Target, the C-terminal domain of the RNA polymerase alpha chain from Pedobacter: MEKEDILDIPIEKLGFSSNFRRACDTMNVSTLNDITSVLPEQLINKKGFSYSWLGELSAYLDKKGLLHLLQRP

Starting nanobody (VHH): QVQLQESGGGLVQAGGSLRLTCALSERSTRILFLGWFRQPPGKEREFVASLIVVLNYAHYTDSVKGRFTISRDNAENTLYLQMNSLKTEDTAVYYCAAIRIGDNLGDDGINYWGQGTQVTVSS

Predicted starting complex, target first:
């Protein structure tokens, strides 16, 4: 599986916590690509966003060598 | 471990300015978030401003936009909060906060807190 292919896999299949998945549902994001394609301002203003959620996401992406995808201009 | 120490608080008249400083330990790598929170008298601690490092984005609570500026000096390992046009409602203990990637998250999602510095704005 290519690293970029993981971005289109449904979040529920990636092993995140239930709290994380519930926040994603509230934020209306279903894949990692839905997250990494959104501007930072839009992302942090979504209902359901929290720094706890961002922390779990960041740890996951860091382990995959994909953390840089959050810093899209 | 990230160690945080705030300084620069004090007494200032409304309309004045103050600059808060947060010294980070020299082992502060893999930082996700650096921010400022405050606890007004008799109230719960509330968010003020952050550098969301992993998003390369500065974020402010609405009540301080245009008045407060968060910044970081990586060479000095220091986080700043420039506070201009201060109001009496800005009176609070101000806390520096950090999230480091891979460390255990606290209940509020914050890994590390400083001890706080008092800011008092008189009319």
């Amino acid at each position: 599986m290519e690293k970029e292919d993981i971005l289109d896999i449904p979040i529920e299949k990636l092993g995140f916590s239930s709290n994380f998945r519930r926040a994603c549902d509230t934020m209306n994001v279903s894949t990692l690509n839905d997250i990494t394609s959104v501007l930072p301002e839009q992302l942090i203003n979504k209902k359901g966003f929290s720094y706890s959620w961002l922390g779990e996401l960041s740890a996951y992406l860091d382990k995959k060598g994909l953390l840089h995808l959050l810093q899209r201009p | 471990q990230v160690q945080l120490q705030e300084s620069g608080g004090g007494l200032v008249q409304a309309g004045g300015s103050l600059r808060l400083t947060c010294a980070l330990s020299e082992r502060s790598t893999r930082i996700l978030f650096l921010g400022w929170f405050r606890q007004p008298p008799g109230k719960e601690r509330e968010f003020v401003a952050s550098l969301i490092v992993v998003l390369n984005y500065a974020h402010y609570t609405d009540s301080v936009k245009g008045r407060f500026t968060i910044s970081r000096d990586n060479a000095e390992n220091t986080l700043y909060l420039q506070m201009n046009s201060l109001k009496t409602e800005d009176t609070a203990v101000y806390y520096c906060a950090a999230i480091r990637i891979g460390d255990n998250l606290g209940d509020d999602g914050i890994n590390y807190w400083g001890q706080g510095t008092q800011v008092t704005v008189s009319s």

The site was a largely helical, hydrophobic surface of the target. Binder CDR2 covered target Pro40, Ile44, Leu54, Leu67 and Leu70, while all three CDRs met target Tyr51 and binder Arg30 formed a salt bridge with target Asp62. Numbering is sequential along each chain rather than by an antibody scheme, and residues belong to the binder unless marked as the target's.

All structures and outcomes here are model predictions, plausible but untested by experiment. The baseline was the best design so far, initially the starting nanobody.

## Round 1: positions 55 and 105

Leu55→Val in CDR2 and Leu105→Thr in CDR3 made binding much less likely, by the model. Leu55 had reached target Pro40, Leu43, Leu54 and Leu70, but the shorter valine kept only Pro40. Thr105 merely grazed target Ser52, where leucine had packed. Lost hydrophobic coverage probably explained the decline.

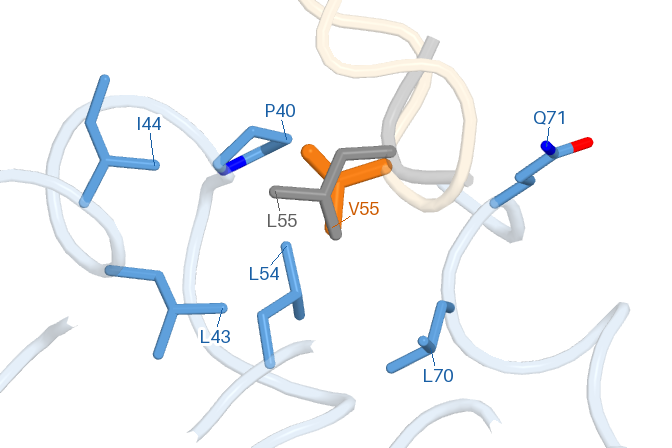
Leu55→Val near target Pro40, Leu43, Leu54 and Leu70, with the old side chain gray, the new one orange and target residues blue. Only one of the repeated predictions is pictured each time, with dashes for its possible hydrogen bonds; the text counts only contacts that most of the models share.

## Round 2: positions 54 and 55

With Val54→His and Leu55→His in CDR2, predicted binding became far less likely. The original pair had covered target Pro40, Leu43, Leu54, Leu67 and Leu70, and the variant could not be placed reliably. Polar rings presumably suited this leucine-rich patch poorly.

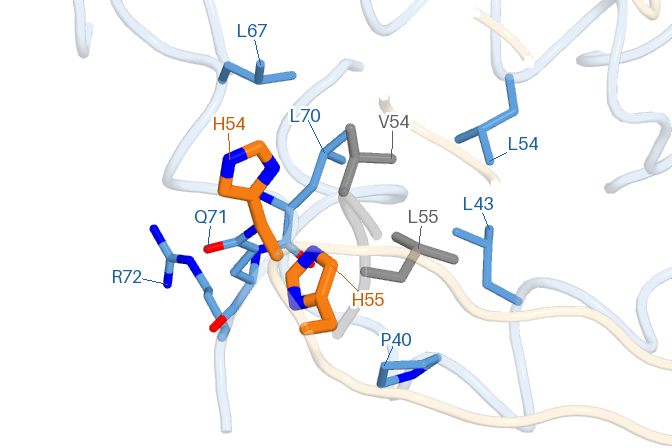
Val54→His and Leu55→His overlaid on the earlier pose, near target Pro40, Leu54, Leu67 and Leu70.

## Round 3: positions 54 and 55

The model rated Val54→Phe with Leu55→Glu far less likely to bind. No dependable pose emerged. Phenylalanine may have crowded the target leucines that valine had fitted, and glutamate would have brought a charge into a nonpolar patch.

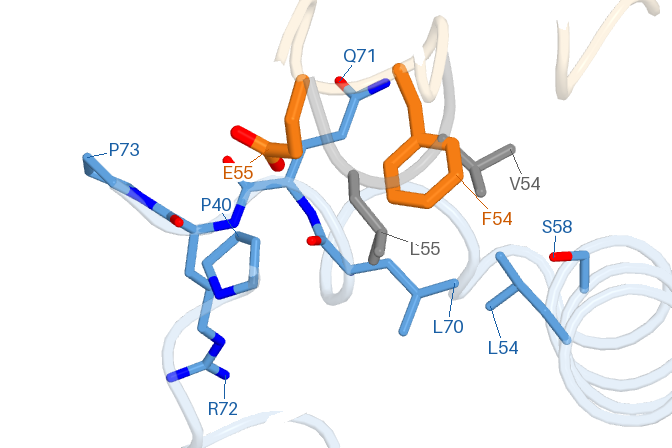
Val54→Phe and Leu55→Glu overlaid on the earlier pose, near target Pro40, Leu54 and Leu70.

## Round 4: positions 54 and 109

Val54→Leu and CDR3's Gly109→Gln sharply lowered the modelled likelihood of binding. The new leucine kept valine's partners and added target Gln71, but Val53 lost its backbone hydrogen bond to that residue and Leu55 lost target Leu70. The extra bulk may have displaced the loop. Gln109 gave up glycine's faint touch on target Ser52.

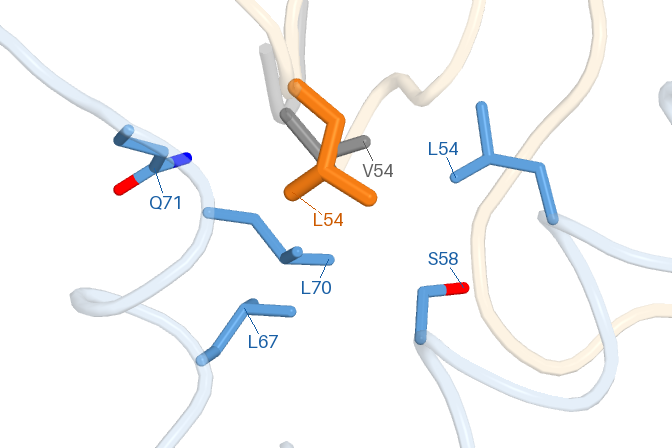
Val54→Leu beside target Leu54, Leu67, Leu70 and Gln71.

## Round 5: positions 106 and 108

Gly106→Glu and Asp108→Asn, both in CDR3, gave a design more likely to bind, by the model, and it became the baseline. Neither position touched the target steadily before or after, so contacts did not explain the gain. Replacing glycine might have restrained the loop.

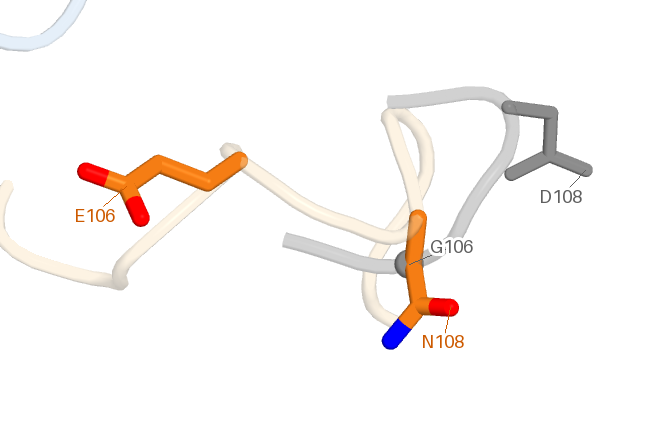
Gly106→Glu and Asp108→Asn, with the old binder overlaid on the new pose and no target residue close enough to draw.

## Round 6: positions 54 and 105

Val54→Phe with Leu105→Trp was predicted to be much less likely to bind. Valine had lain against target Leu54, Leu67 and Leu70, and Leu105 against target Ser52. The variant's placement was uncertain, perhaps because one or both aromatic rings were too large.

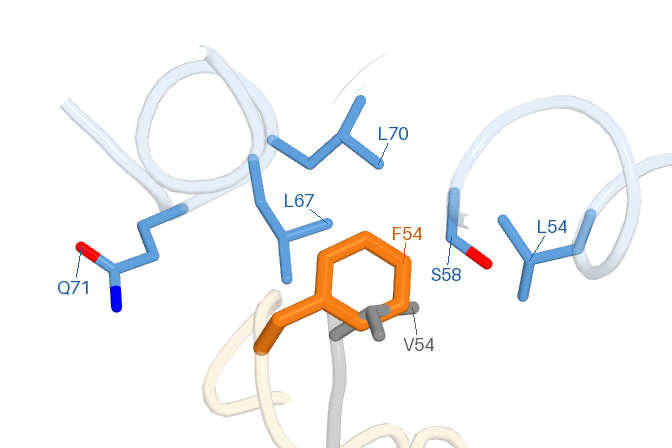
Val54→Phe among target Leu54, Leu67 and Leu70.

## Round 7: positions 30 and 52

Binding was less likely in the model after Arg30→Pro in CDR1 and Ile52→Val in CDR2. Proline could not maintain the salt bridge to target Asp62. Valine kept target Tyr51 but lost target Ile44, which Leu55 picked up. Either loss could have been responsible.

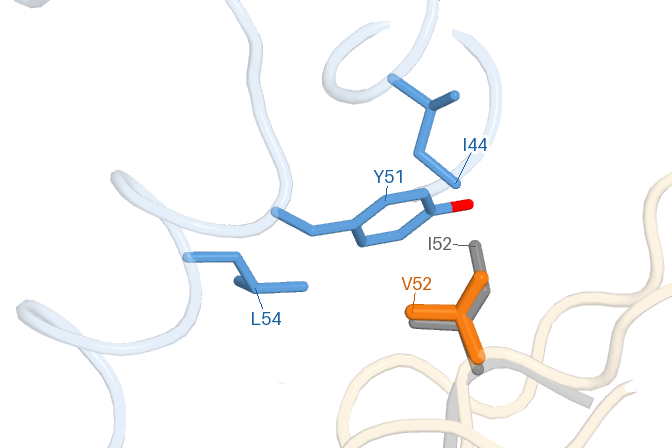
Ile52→Val near target Ile44, Tyr51 and Leu54.

## Round 8: positions 55 and 99

Leu55→Thr and CDR3's Ile99→Asp left the design far less likely to bind, by the model. No reliable pose was found. Both swaps put polar groups where hydrocarbon had packed, on the target's leucine patch and its Tyr51 respectively, which probably made burial costly.

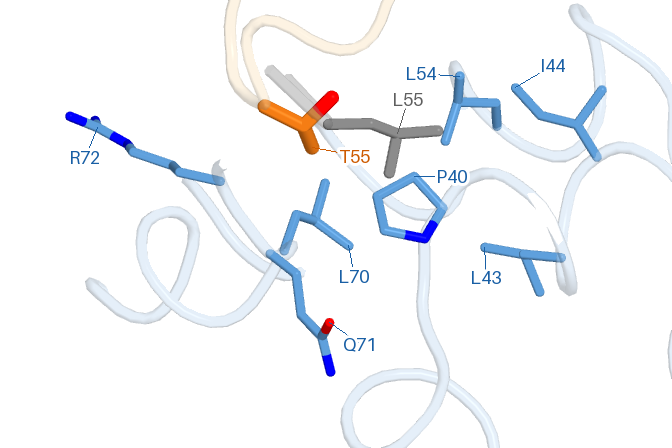
Leu55→Thr near target Pro40, Leu43, Leu54 and Leu70.

## Round 9: positions 57 and 99

Tyr57→Arg in CDR2 with Ile99→Met reduced the computed likelihood of binding. Arginine formed a salt bridge with target Glu41 but lost tyrosine's contact with target Ile44, and Leu55 shifted from target Pro40 to Ile44. Methionine still packed on target Tyr51. The salt bridge and small gains elsewhere apparently did not compensate for the altered packing.

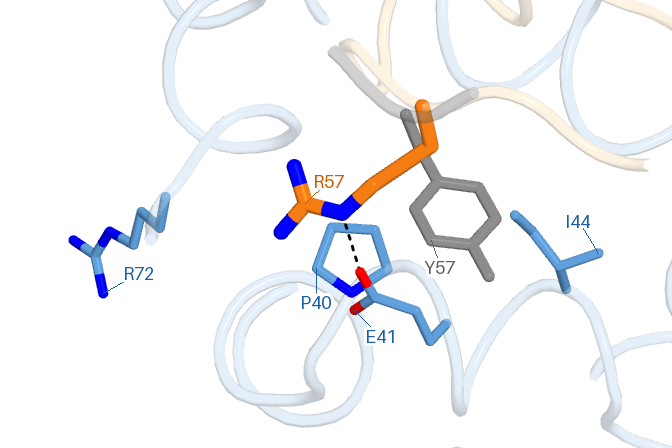
Tyr57→Arg beside target Pro40, Glu41 and Ile44.

## Round 10: positions 32 and 55

By the model, Leu32→Phe in CDR1 with Leu55→Asn was much less likely to bind. Both leucines had rested on target Leu54, and without them the pose was undetermined. The small polar amide was probably a poor substitute, though the bulkier ring may also have interfered.

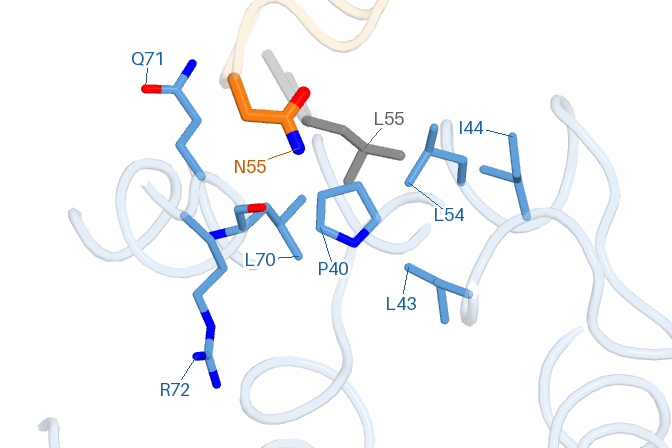
Leu55→Asn overlaid on the earlier pose, near target Pro40, Leu43, Leu54 and Leu70.

## Round 11: positions 33 and 52

Phe33→Tyr in CDR1 and Ile52→Phe made predicted binding more likely, and both were carried forward. Tyr33 stayed on target Tyr51, while Phe52 added target Phe49 and Leu54 to isoleucine's partners, Ile44 and Tyr51. Leu32 also gained target Gly55, and Ile110 gained target Tyr51. Fuller packing may have helped, but neither swap was tested alone.

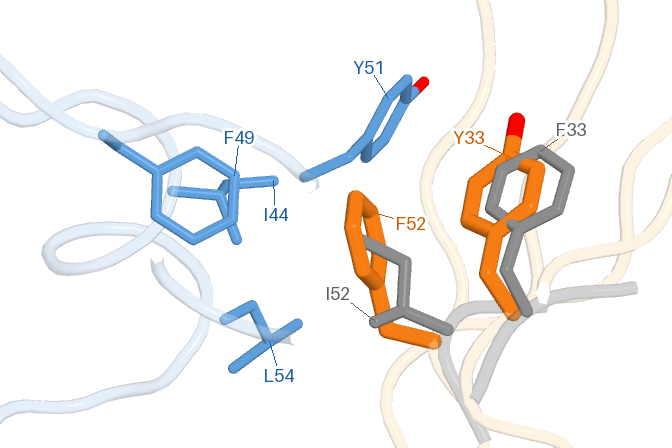
Phe33→Tyr and Ile52→Phe near target Ile44, Phe49, Tyr51 and Leu54.

## Round 12: positions 52 and 107

Phe52→Ile with CDR3's Asp107→Gly was about as likely to bind in the model, and the baseline stood. Isoleucine lost target Phe49 and Leu54, and Ile110 left target Tyr51. Position 107 made no steady contact in either form. The ring's extra contacts therefore seemed dispensable, unless glycine offset their loss.

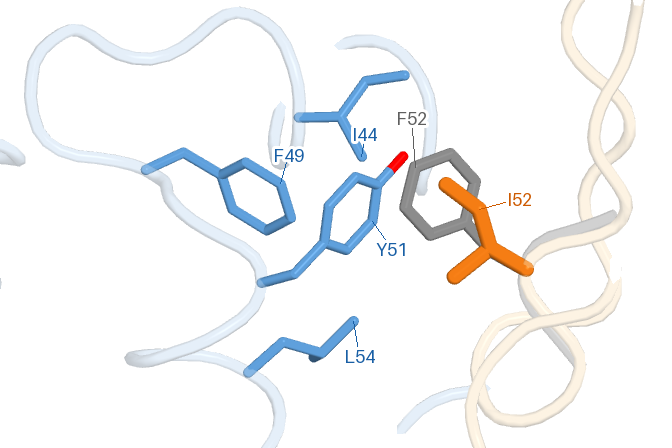
Phe52→Ile near target Ile44, Phe49, Tyr51 and Leu54.

## Round 13: positions 33 and 106

Tyr33→Phe and Glu106→Gly, both returns to starting residues, were judged less likely to bind by the model. Either ring packed on target Tyr51, Gly106 now brushed target Ser52, and Ile101 gained target Asp62. These contacts did not account for the decline, which suggested that the tyrosine hydroxyl, the glutamate or both were useful.

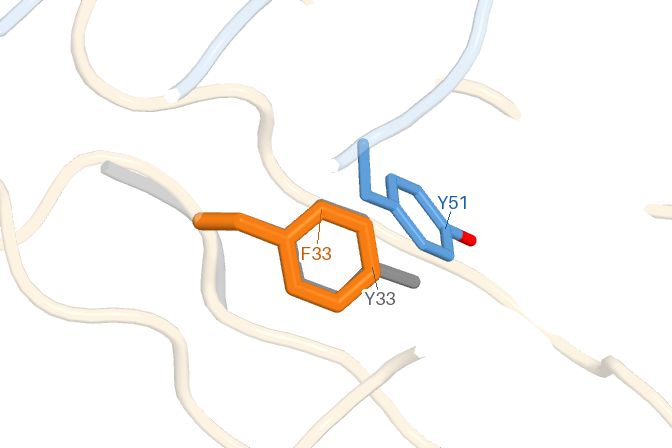
Tyr33→Phe against target Tyr51.

## Round 14: positions 54 and 55

Val54→Leu with Leu55→Val made modelled binding far less likely. The pair had covered target Pro40, Leu54, Leu67 and Leu70, but in reversed order it yielded no trustworthy pose. Since composition was unchanged, the patch appeared to require a particular shape at each position as well as hydrophobicity.

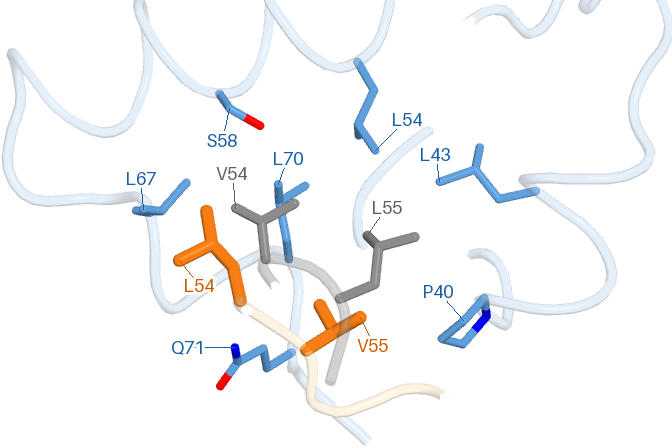
Val54→Leu and Leu55→Val overlaid on the earlier pose, near target Pro40, Leu54, Leu67 and Leu70.

## Round 15: positions 31 and 109

The model found Ile31→Leu in CDR1 with Gly109→Glu more likely to bind, and this became the baseline. Position 31 had no steady target contact either way, and Glu109 only grazed target Tyr51, where glycine had made no lasting contact. The effect may have been indirect, through loop conformation.

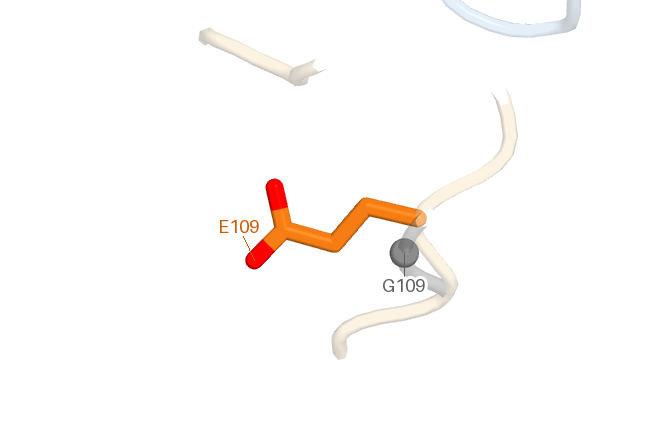
Gly109→Glu, with no target residue close enough to draw.

## Round 16: positions 54 and 57

After Val54→Gln and Tyr57→Asn, the design was much less likely to bind, by the model. Glutamine kept target Leu67 and Leu70 but lost target Leu54, and asparagine lost target Glu41. The backbone hydrogen bonds from positions 53 and 54 to target Gln71 also disappeared. The polar replacements seem to have unseated part of CDR2.

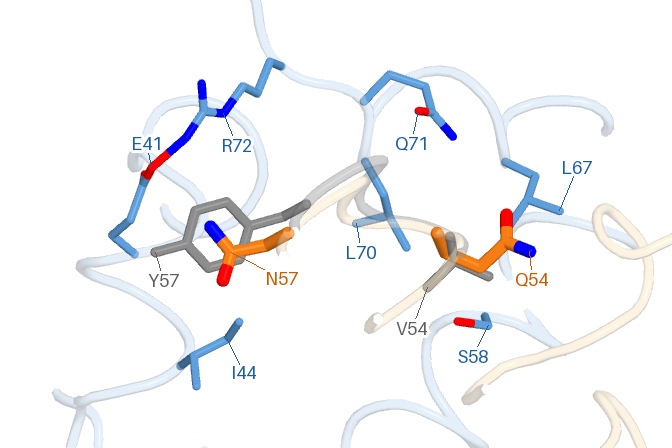
Val54→Gln and Tyr57→Asn near target Glu41, Ile44, Leu67, Leu70 and Gln71.

## Round 17: positions 32 and 55

Leu32→Ile and Leu55→Arg greatly reduced the predicted likelihood of binding. Ile32 kept target Leu54 but lost target Gly55. Arg55 left target Leu54 and Leu70 for target Pro73 and Arg72, the latter a like charge that probably repelled it. Val54 lost target Leu54 and Leu67, and Val53 lost its hydrogen bond to target Gln71.

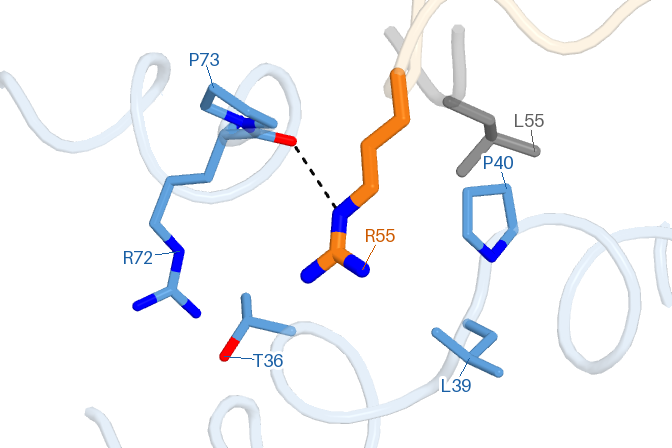
Leu55→Arg near target Pro40, Arg72 and Pro73, with the old binder overlaid on the new pose.

## The resulting design and the target's preferences

The best design came from round 15: QVQLQESGGGLVQAGGSLRLTCALSERSTRLLYLGWFRQPPGKEREFVASLFVVLNYAHYTDSVKGRFTISRDNAENTLYLQMNSLKTEDTAVYYCAAIRIGDNLEDNEINYWGQGTQVTVSS

It carried Ile31→Leu, Phe33→Tyr, Ile52→Phe, Gly106→Glu, Asp108→Asn and Gly109→Glu. By the model, it was far more likely to bind than the start, with a confidently predicted interface. In that structure, Asp107 and Asn108 hydrogen-bonded to the target backbone around Tyr51.

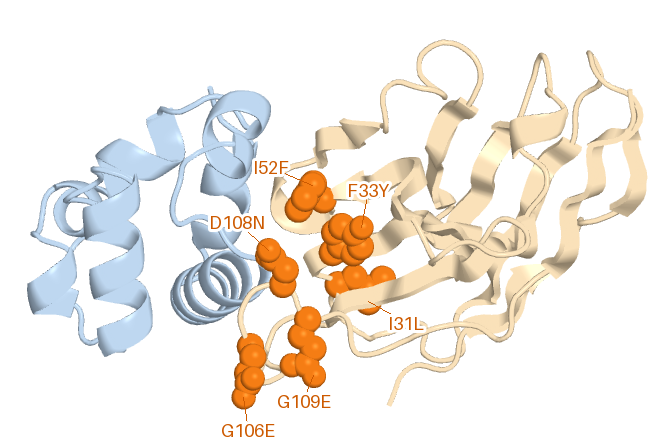
The final complex, with the target pale blue, the binder pale orange and side chains that differ from the start as orange spheres.

Because swaps came in pairs, single-residue preferences remain inferences. The predictions favored compact Val54 and longer Leu55 on the target's leucine patch, with the CDR2 backbone hydrogen-bonded to target Gln71. Around target Tyr51 they favored Tyr33, Ile99 and either phenylalanine or isoleucine at 52. They also favored keeping Tyr57 across target Pro40, Glu41 and Ile44, Leu32 on target Leu54, Leu105 by target Ser52 and positively charged Arg30 opposite target Asp62.

Gains came with glutamate in place of glycine at 106 and 109, at the margin of the interface. The predictions argued most strongly against polar, charged or differently sized side chains at 54 and 55, since every variant altered at either position fared far worse.